The starting design is an antibody Fv directed at a putative transcriptional regulator from Eubacteriales.

Target: MKLELTEIETEILNYLWDNGEWTSAAEFWIYFNENGRPSKRQTVNTFLTRMTDKGLLVKHDKKYMYALSRKEYEQELAKEVLSEMFDGSLKKFLSSLTGNQKITECEAEDLKKYIDDLA

Starting design: VH: EVQLVQSGAEVKKPGASVKVSCKASGYTFTEKAIHWVRQAPGQGLEWIGGIDREPDYIFYRRKFQGRVTMTADTSTSTVYMELSSLRSEDTAVYYCARVGLGLFGPLDYWGQGTLVTVSS VL: DVQVTQSPSSLSASVGDRVTITCRSSQSLKPFLFRNPLSWYLHKPGKAPQLLIYEISKRASGVPDRFSGSGSGTDFTLTISSLQPEDFATYYCQQVHDYVWTFGQGTKVEIK

The predicted pose of the binder on its target:
């Protein structure tokens, strides 16, 4: 999957999504060393450069920021999963989630209403 | 529904400043960037710059650097673009537009436009 | 700075004609997170511009399927398969390169 993140990419993006501030490589290095992932400064620079080249990050004045918000990323990942694993079919997706088990009348009505509101 | 509603037409003299407003509704204001694009008479569309609140980021096309200021008021869901040191070449219709996805997505919804006339 | 040039600058066509507009840039389009930042807009006098196509070939909501986009690298095309009376307008391609949004100069489509 194209939007699947590595563990390190996830940690960098979660930091930016949680804090919302433009962050330097040095600030990331400090964060990783204080939070149980000691890394060399050069290794942090390498991850940030690669993520920028992939379009996950934006770099400005030696600081980095996310290119997609958490909500936007999650929406795009969900679209990719639906497309690649379920042929774009919501029915196939729901069938997989339920495992052929029935949902409650309340859940069914909530889902029907949500779908009607989208239509 | 997503709507961007801009302030009314302005007439200015050379050397003055103009501040155009763009009020957003129908979505969570801070989640999408707003960009400004203008069209001078007989010309094409020209990008000016953009402002985002999540992330907090403002960027201007180099041509306008030093003359343009973009601000946002989250409490009123309104973006402002101020252009200073006006010249006759700045006569144009000014549009605000929303970025549909992330920082680099398409401009999916546009304001109605604001005519700014700079005349001597 | 990236140059974005449309061809032709204007054209006249009849209702039902197939219309093709090209968009060429001085620099190859670079995807951002597998997204191609190339869009097409329709603009009528006195109206706001309207997004037609994004990511080269994806139609915006409510856009009829007679509009299609294609291309790669430096060369992109908007096609209107069967021109309708409401399609007379000026069409703009737009690309994002190095954090700059660049529009083509526009293509005016006039209906005979």

Binder residues carry the prefix H: (heavy chain) or L: (light chain), target residues carry none, and numbering is sequential along each chain. All structures and effects on binding here are computational predictions, not measurements.

CDR-H3 lies across target V58, A67 and L68 and reaches the helix bearing E72 and E76. CDR-H1 forms salt bridges to that helix, while CDR-H2 meets W22, H60, M65 and Y66. CDR-L1 covers the region around L3, G55 and L56 and pairs a charge with E76, and CDR-L3 touches V58.

## Variant 1: H:G102→L

H:G102, in CDR-H3, hydrogen-bonds through its backbone to target E72. Replacing it with leucine is disfavored by the calculation. No reliable pose emerges, so the new contacts are unknown. The loop may need glycine's small size or its unusual backbone freedom.

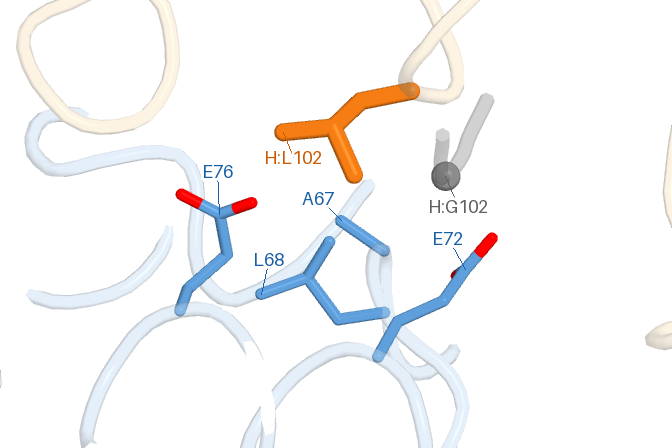
H:G102→L, with the old residue in gray, the new side chain in orange, and target A67, L68, E72 and E76 in blue. Each close-up shows one of several predicted models, with close polar atoms joined by dashes; a bond that most other predictions lack is treated as absent in the text.

## Variant 2: H:Y57→I

Isoleucine replaces a CDR-H2 tyrosine that rests against target W22 and H60. The calculation disfavors the edit, and the starting design remains the running best. The isoleucine cannot be placed with confidence, but a flat ring plausibly suits these two aromatic neighbors better than a short, branched chain.

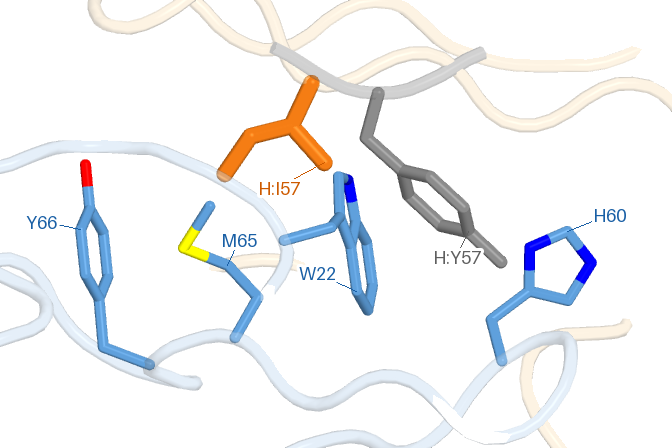
H:Y57→I beside target W22, H60, M65 and Y66.

## Variant 3: H:G102→T

The glycine whose backbone bonds to target E72 now becomes threonine, which is smaller and more polar than leucine. This too is disfavored, again without a trustworthy pose. Since both a polar and a nonpolar replacement lose, the difficulty probably lies in space or backbone shape.

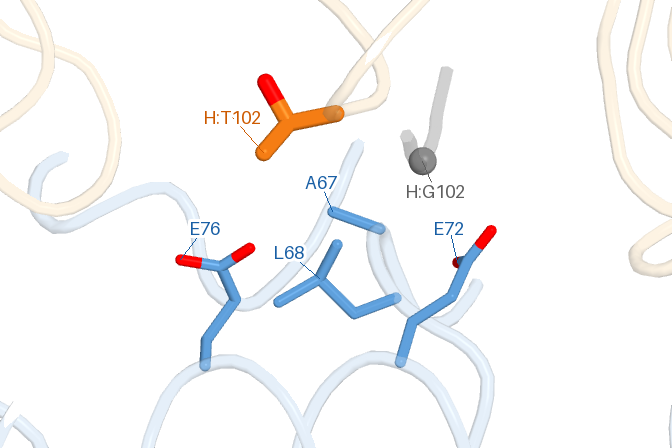
H:G102→T near target A67, L68, E72 and E76.

## Variant 4: H:L103→V

H:L103 touches target V58 and shares a backbone hydrogen bond with A67. Shortening it to valine is favored by the calculation, and this variant becomes the running best.

Valine keeps both interactions and also packs against A67, while H:F59 gains contact with target H60. A compact, β-branched residue may fit more closely here and support the extended backbone that such hydrogen bonding often involves.

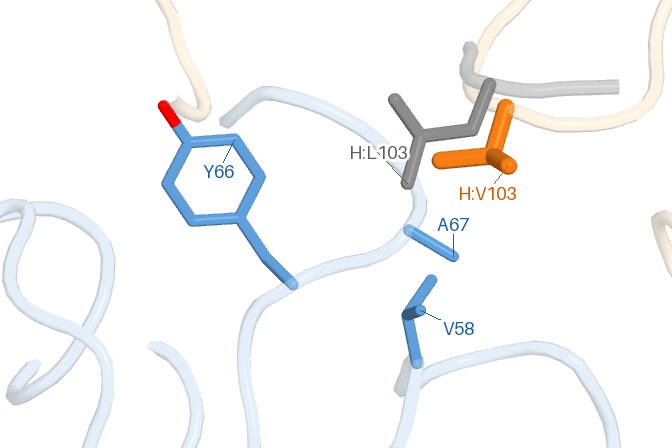
H:L103→V with target V58, Y66 and A67.

## Variant 5: H:L101→W

Tryptophan replaces the CDR-H3 leucine lying against target L68, E72 and E76. The result is strongly disfavored relative to the running best. Despite its size, the tryptophan only grazes L68 and E72, and the salt bridge from H:K32 to E72 disappears. The rigid ring system probably cannot settle where leucine does and disturbs its surroundings.

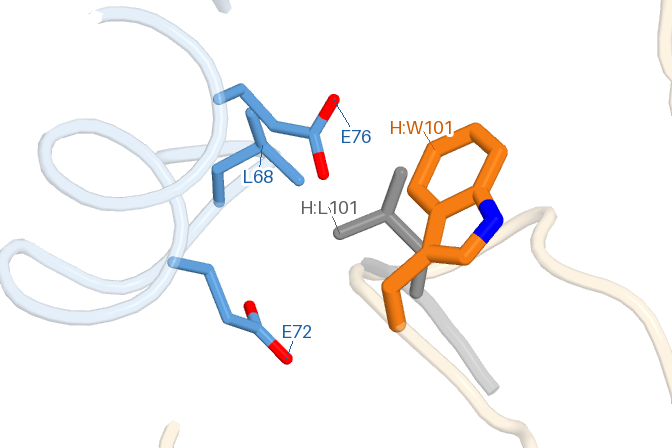
H:L101→W with target L68, E72 and E76.

## Variant 6: H:G102→R

This edit puts a positive charge on the residue whose backbone bonds to the acidic target E72. The calculation disfavors it by a wide margin.

Arginine does form a salt bridge with E72, but H:K32 loses its own, and H:V103 loses its backbone bond to A67. The new charge pair thus comes at the expense of existing interactions. Together with the leucine and threonine results, this suggests that the loop has trouble accommodating a side chain here.

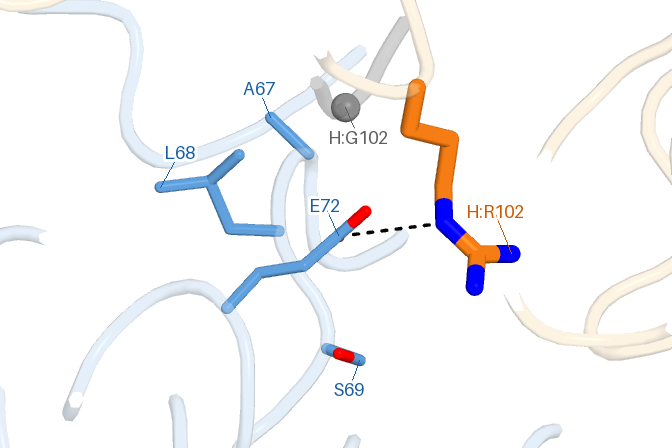
H:G102→R near target A67, L68, S69 and E72.

## Variant 7: H:K32→Y

H:K32, the CDR-H1 salt-bridge partner of target E72, becomes tyrosine. The variant is heavily disfavored. Its pose is too uncertain to interpret, though a neutral tyrosine cannot supply the charge pair, and that loss is a likely cause.

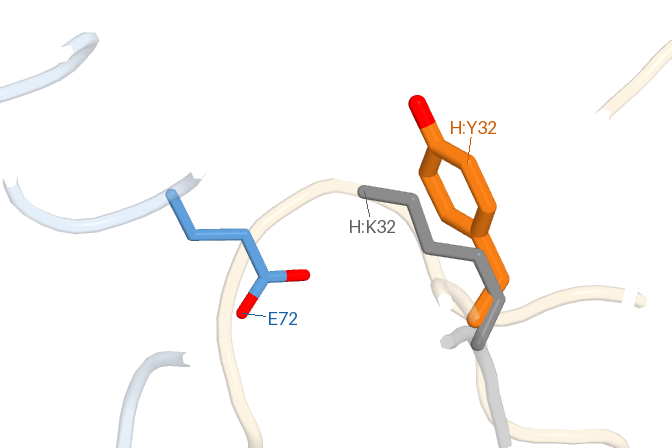
H:K32→Y with target E72.

## Variant 8: L:L33→F

In the running best, L:L33 of CDR-L1 contacts target L3 and K54. The calculation favors phenylalanine here, and the edit is carried forward alongside H:L103→V.

The ring touches L3, L56, A67, L68 and Y73, and the backbone hydrogen-bonds to that of G55. These side chains form a largely hydrophobic patch, which phenylalanine appears to fill more completely than leucine.

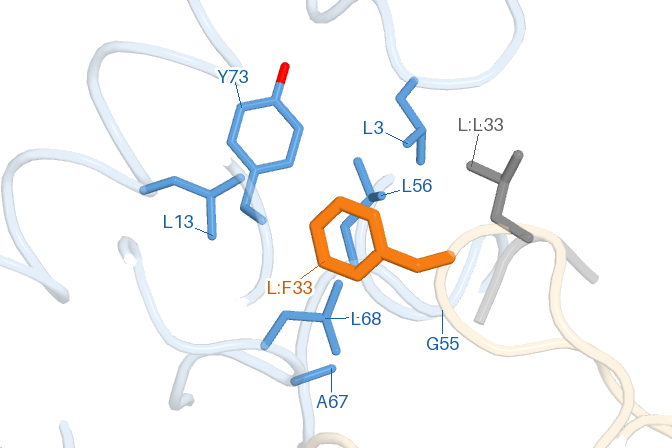
L:L33→F among target L3, L13, G55, L56, A67, L68 and Y73.

## Variant 9: L:F33→W

The phenylalanine lying among target L3, L56, A67, L68 and Y73 is enlarged to tryptophan. The calculation is essentially indifferent, so phenylalanine stays.

Tryptophan reaches L5 and L13 but leaves A67, and its backbone bond goes to K54 instead of G55. Neighboring L:F34 loses contact with L3. The patch seems to accept either aromatic residue, with gains and losses roughly cancelling.

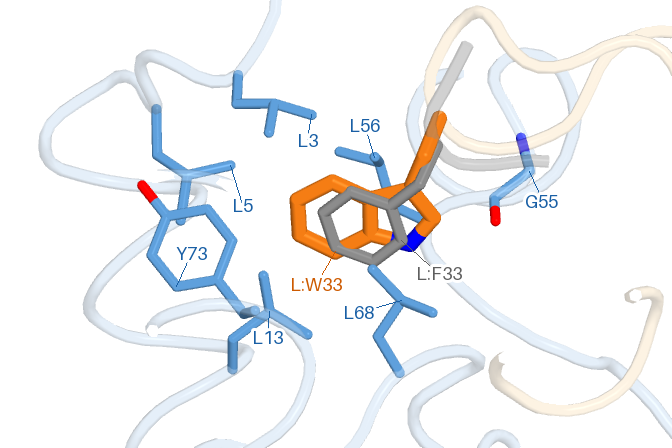
L:F33→W among target L3, L5, L13, L56, L68 and Y73.

## Variant 10: H:F59→E

Glutamate replaces the CDR-H2 phenylalanine that leans on target H60. This edit is disfavored. Glutamate makes only marginal contact with H60, and although H:E31 gains packing against K71, and H:Y57 against W22 and H60, these do not compensate. The likely cost is trading a broad nonpolar surface for a charge with no good partner.

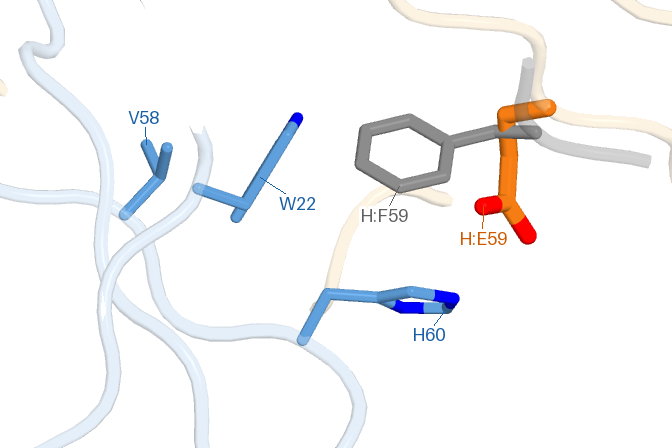
H:F59→E near target W22, V58 and H60.

## Variant 11: L:F34→L

L:F34 sits against K2 and L3 near the target's amino terminus. With leucine in its place, the calculation finds little difference, and the running best keeps phenylalanine. Leucine touches the same residues, suggesting that this contact does not require an aromatic ring.

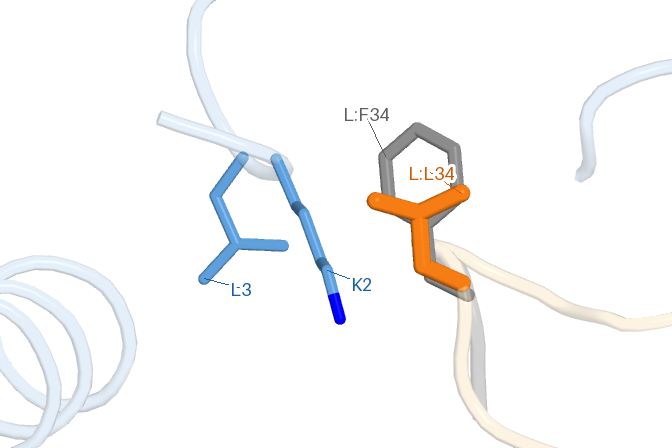
L:F34→L with target K2 and L3.

## Variant 12: L:F34→I

The same phenylalanine, against target K2 and L3, now becomes isoleucine. The calculation strongly disfavors it.

Isoleucine still touches K2 and L3, so its own contacts do not explain the drop. However, L:F33 loses its backbone bond to G55, and L:R35 no longer packs against E76. Unlike leucine and phenylalanine, isoleucine branches right beside the backbone, which may distort CDR-L1.

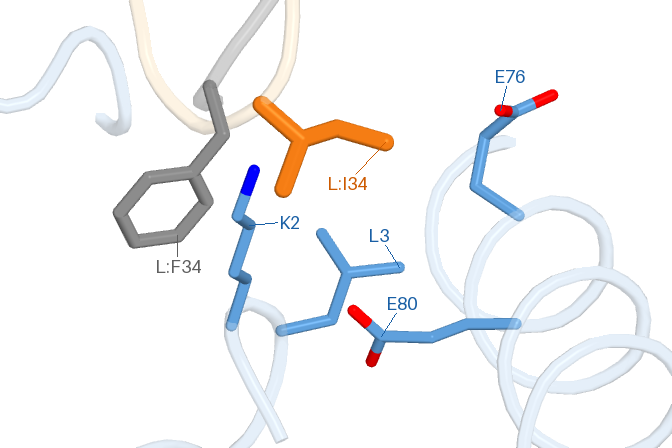
L:F34→I with target K2, L3, E76 and E80.

## Variant 13: L:F32→L

Leucine replaces the CDR-L1 phenylalanine resting on target G55. The variant is disfavored and is set aside. Leucine still meets G55, but L:F33 loses its backbone bond there while gaining contact with K54, and L:R35 loses both its packing and its salt bridge with E76. The ring may help hold the whole loop in position.

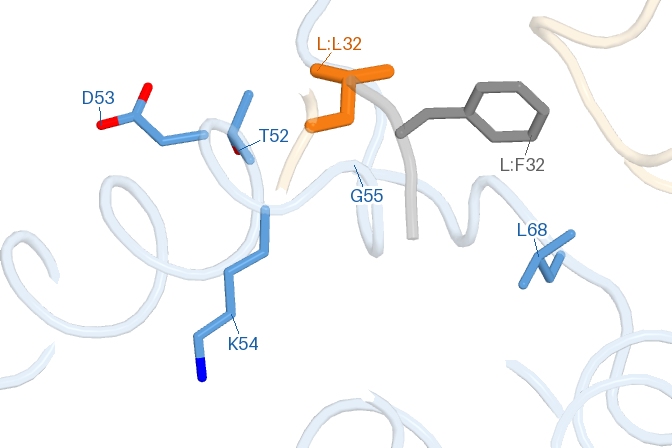
L:F32→L near target T52, D53, K54, G55 and L68.

## Variant 14: H:P55→I

H:P55, in CDR-H2, contacts target M65 and Y66. Isoleucine at this position is favored by the calculation and joins the running best.

It retains those contacts, packs against W22 and makes a backbone hydrogen bond to it, while H:D56 loses its own bond to W22. H:E54 gains packing and a hydrogen bond with Y66, and H:Y57 gains contact with W22, though H:F59 leaves H60. Removing proline's backbone constraint while adding nonpolar bulk plausibly lets the loop settle more closely.

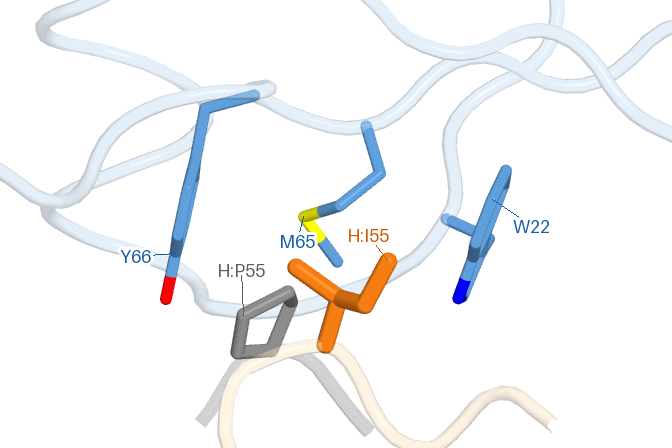
H:P55→I with target W22, M65 and Y66.

## What the target asks of a binder

The overall best design carries H:P55→I/H:L103→V/L:L33→F. The calculation strongly favors it over the start, and its interface is predicted with confidence.

Final design: VH: EVQLVQSGAEVKKPGASVKVSCKASGYTFTEKAIHWVRQAPGQGLEWIGGIDREIDYIFYRRKFQGRVTMTADTSTSTVYMELSSLRSEDTAVYYCARVGLGVFGPLDYWGQGTLVTVSS VL: DVQVTQSPSSLSASVGDRVTITCRSSQSLKPFFFRNPLSWYLHKPGKAPQLLIYEISKRASGVPDRFSGSGSGTDFTLTISSLQPEDFATYYCQQVHDYVWTFGQGTKVEIK

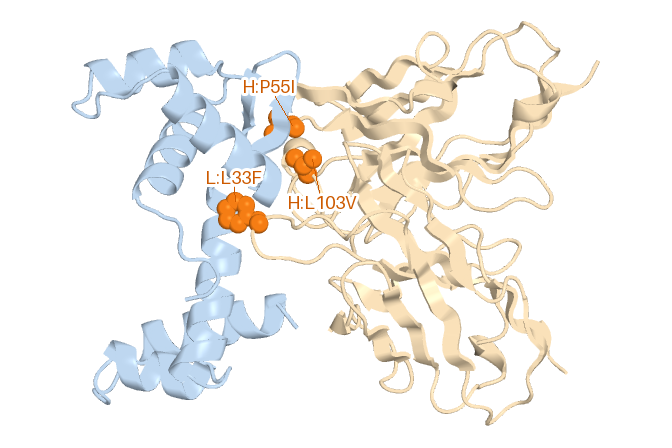
The whole final complex, with the target in pale blue, the binder in pale orange, and side chains that differ from the start as orange spheres.

In CDR-H3, the predictions favor modest size: leucine at H:101 against target L68 and the adjoining helix, glycine at H:102, and valine at H:103 beside V58 and A67. They also favor keeping H:K32 opposite E72, and the best model retains the charge pairs of H:E31 with K71 and L:R35 with E76.

Bulk is preferred at L:33, where phenylalanine or tryptophan occupies the hydrophobic patch around L56, L68 and Y73, flanked by phenylalanine at L:32 and phenylalanine or leucine at L:34. Around W22, H60 and Y66, the predictions favor isoleucine at H:55, tyrosine at H:57, and phenylalanine over glutamate at H:59.

They weigh most heavily against tryptophan at H:101, arginine at H:102, tyrosine at H:32 and isoleucine at L:34. More generally, they favor side chains that fit without costing their neighbors the backbone bonds to G55 and A67 or the salt bridges to E72 and E76.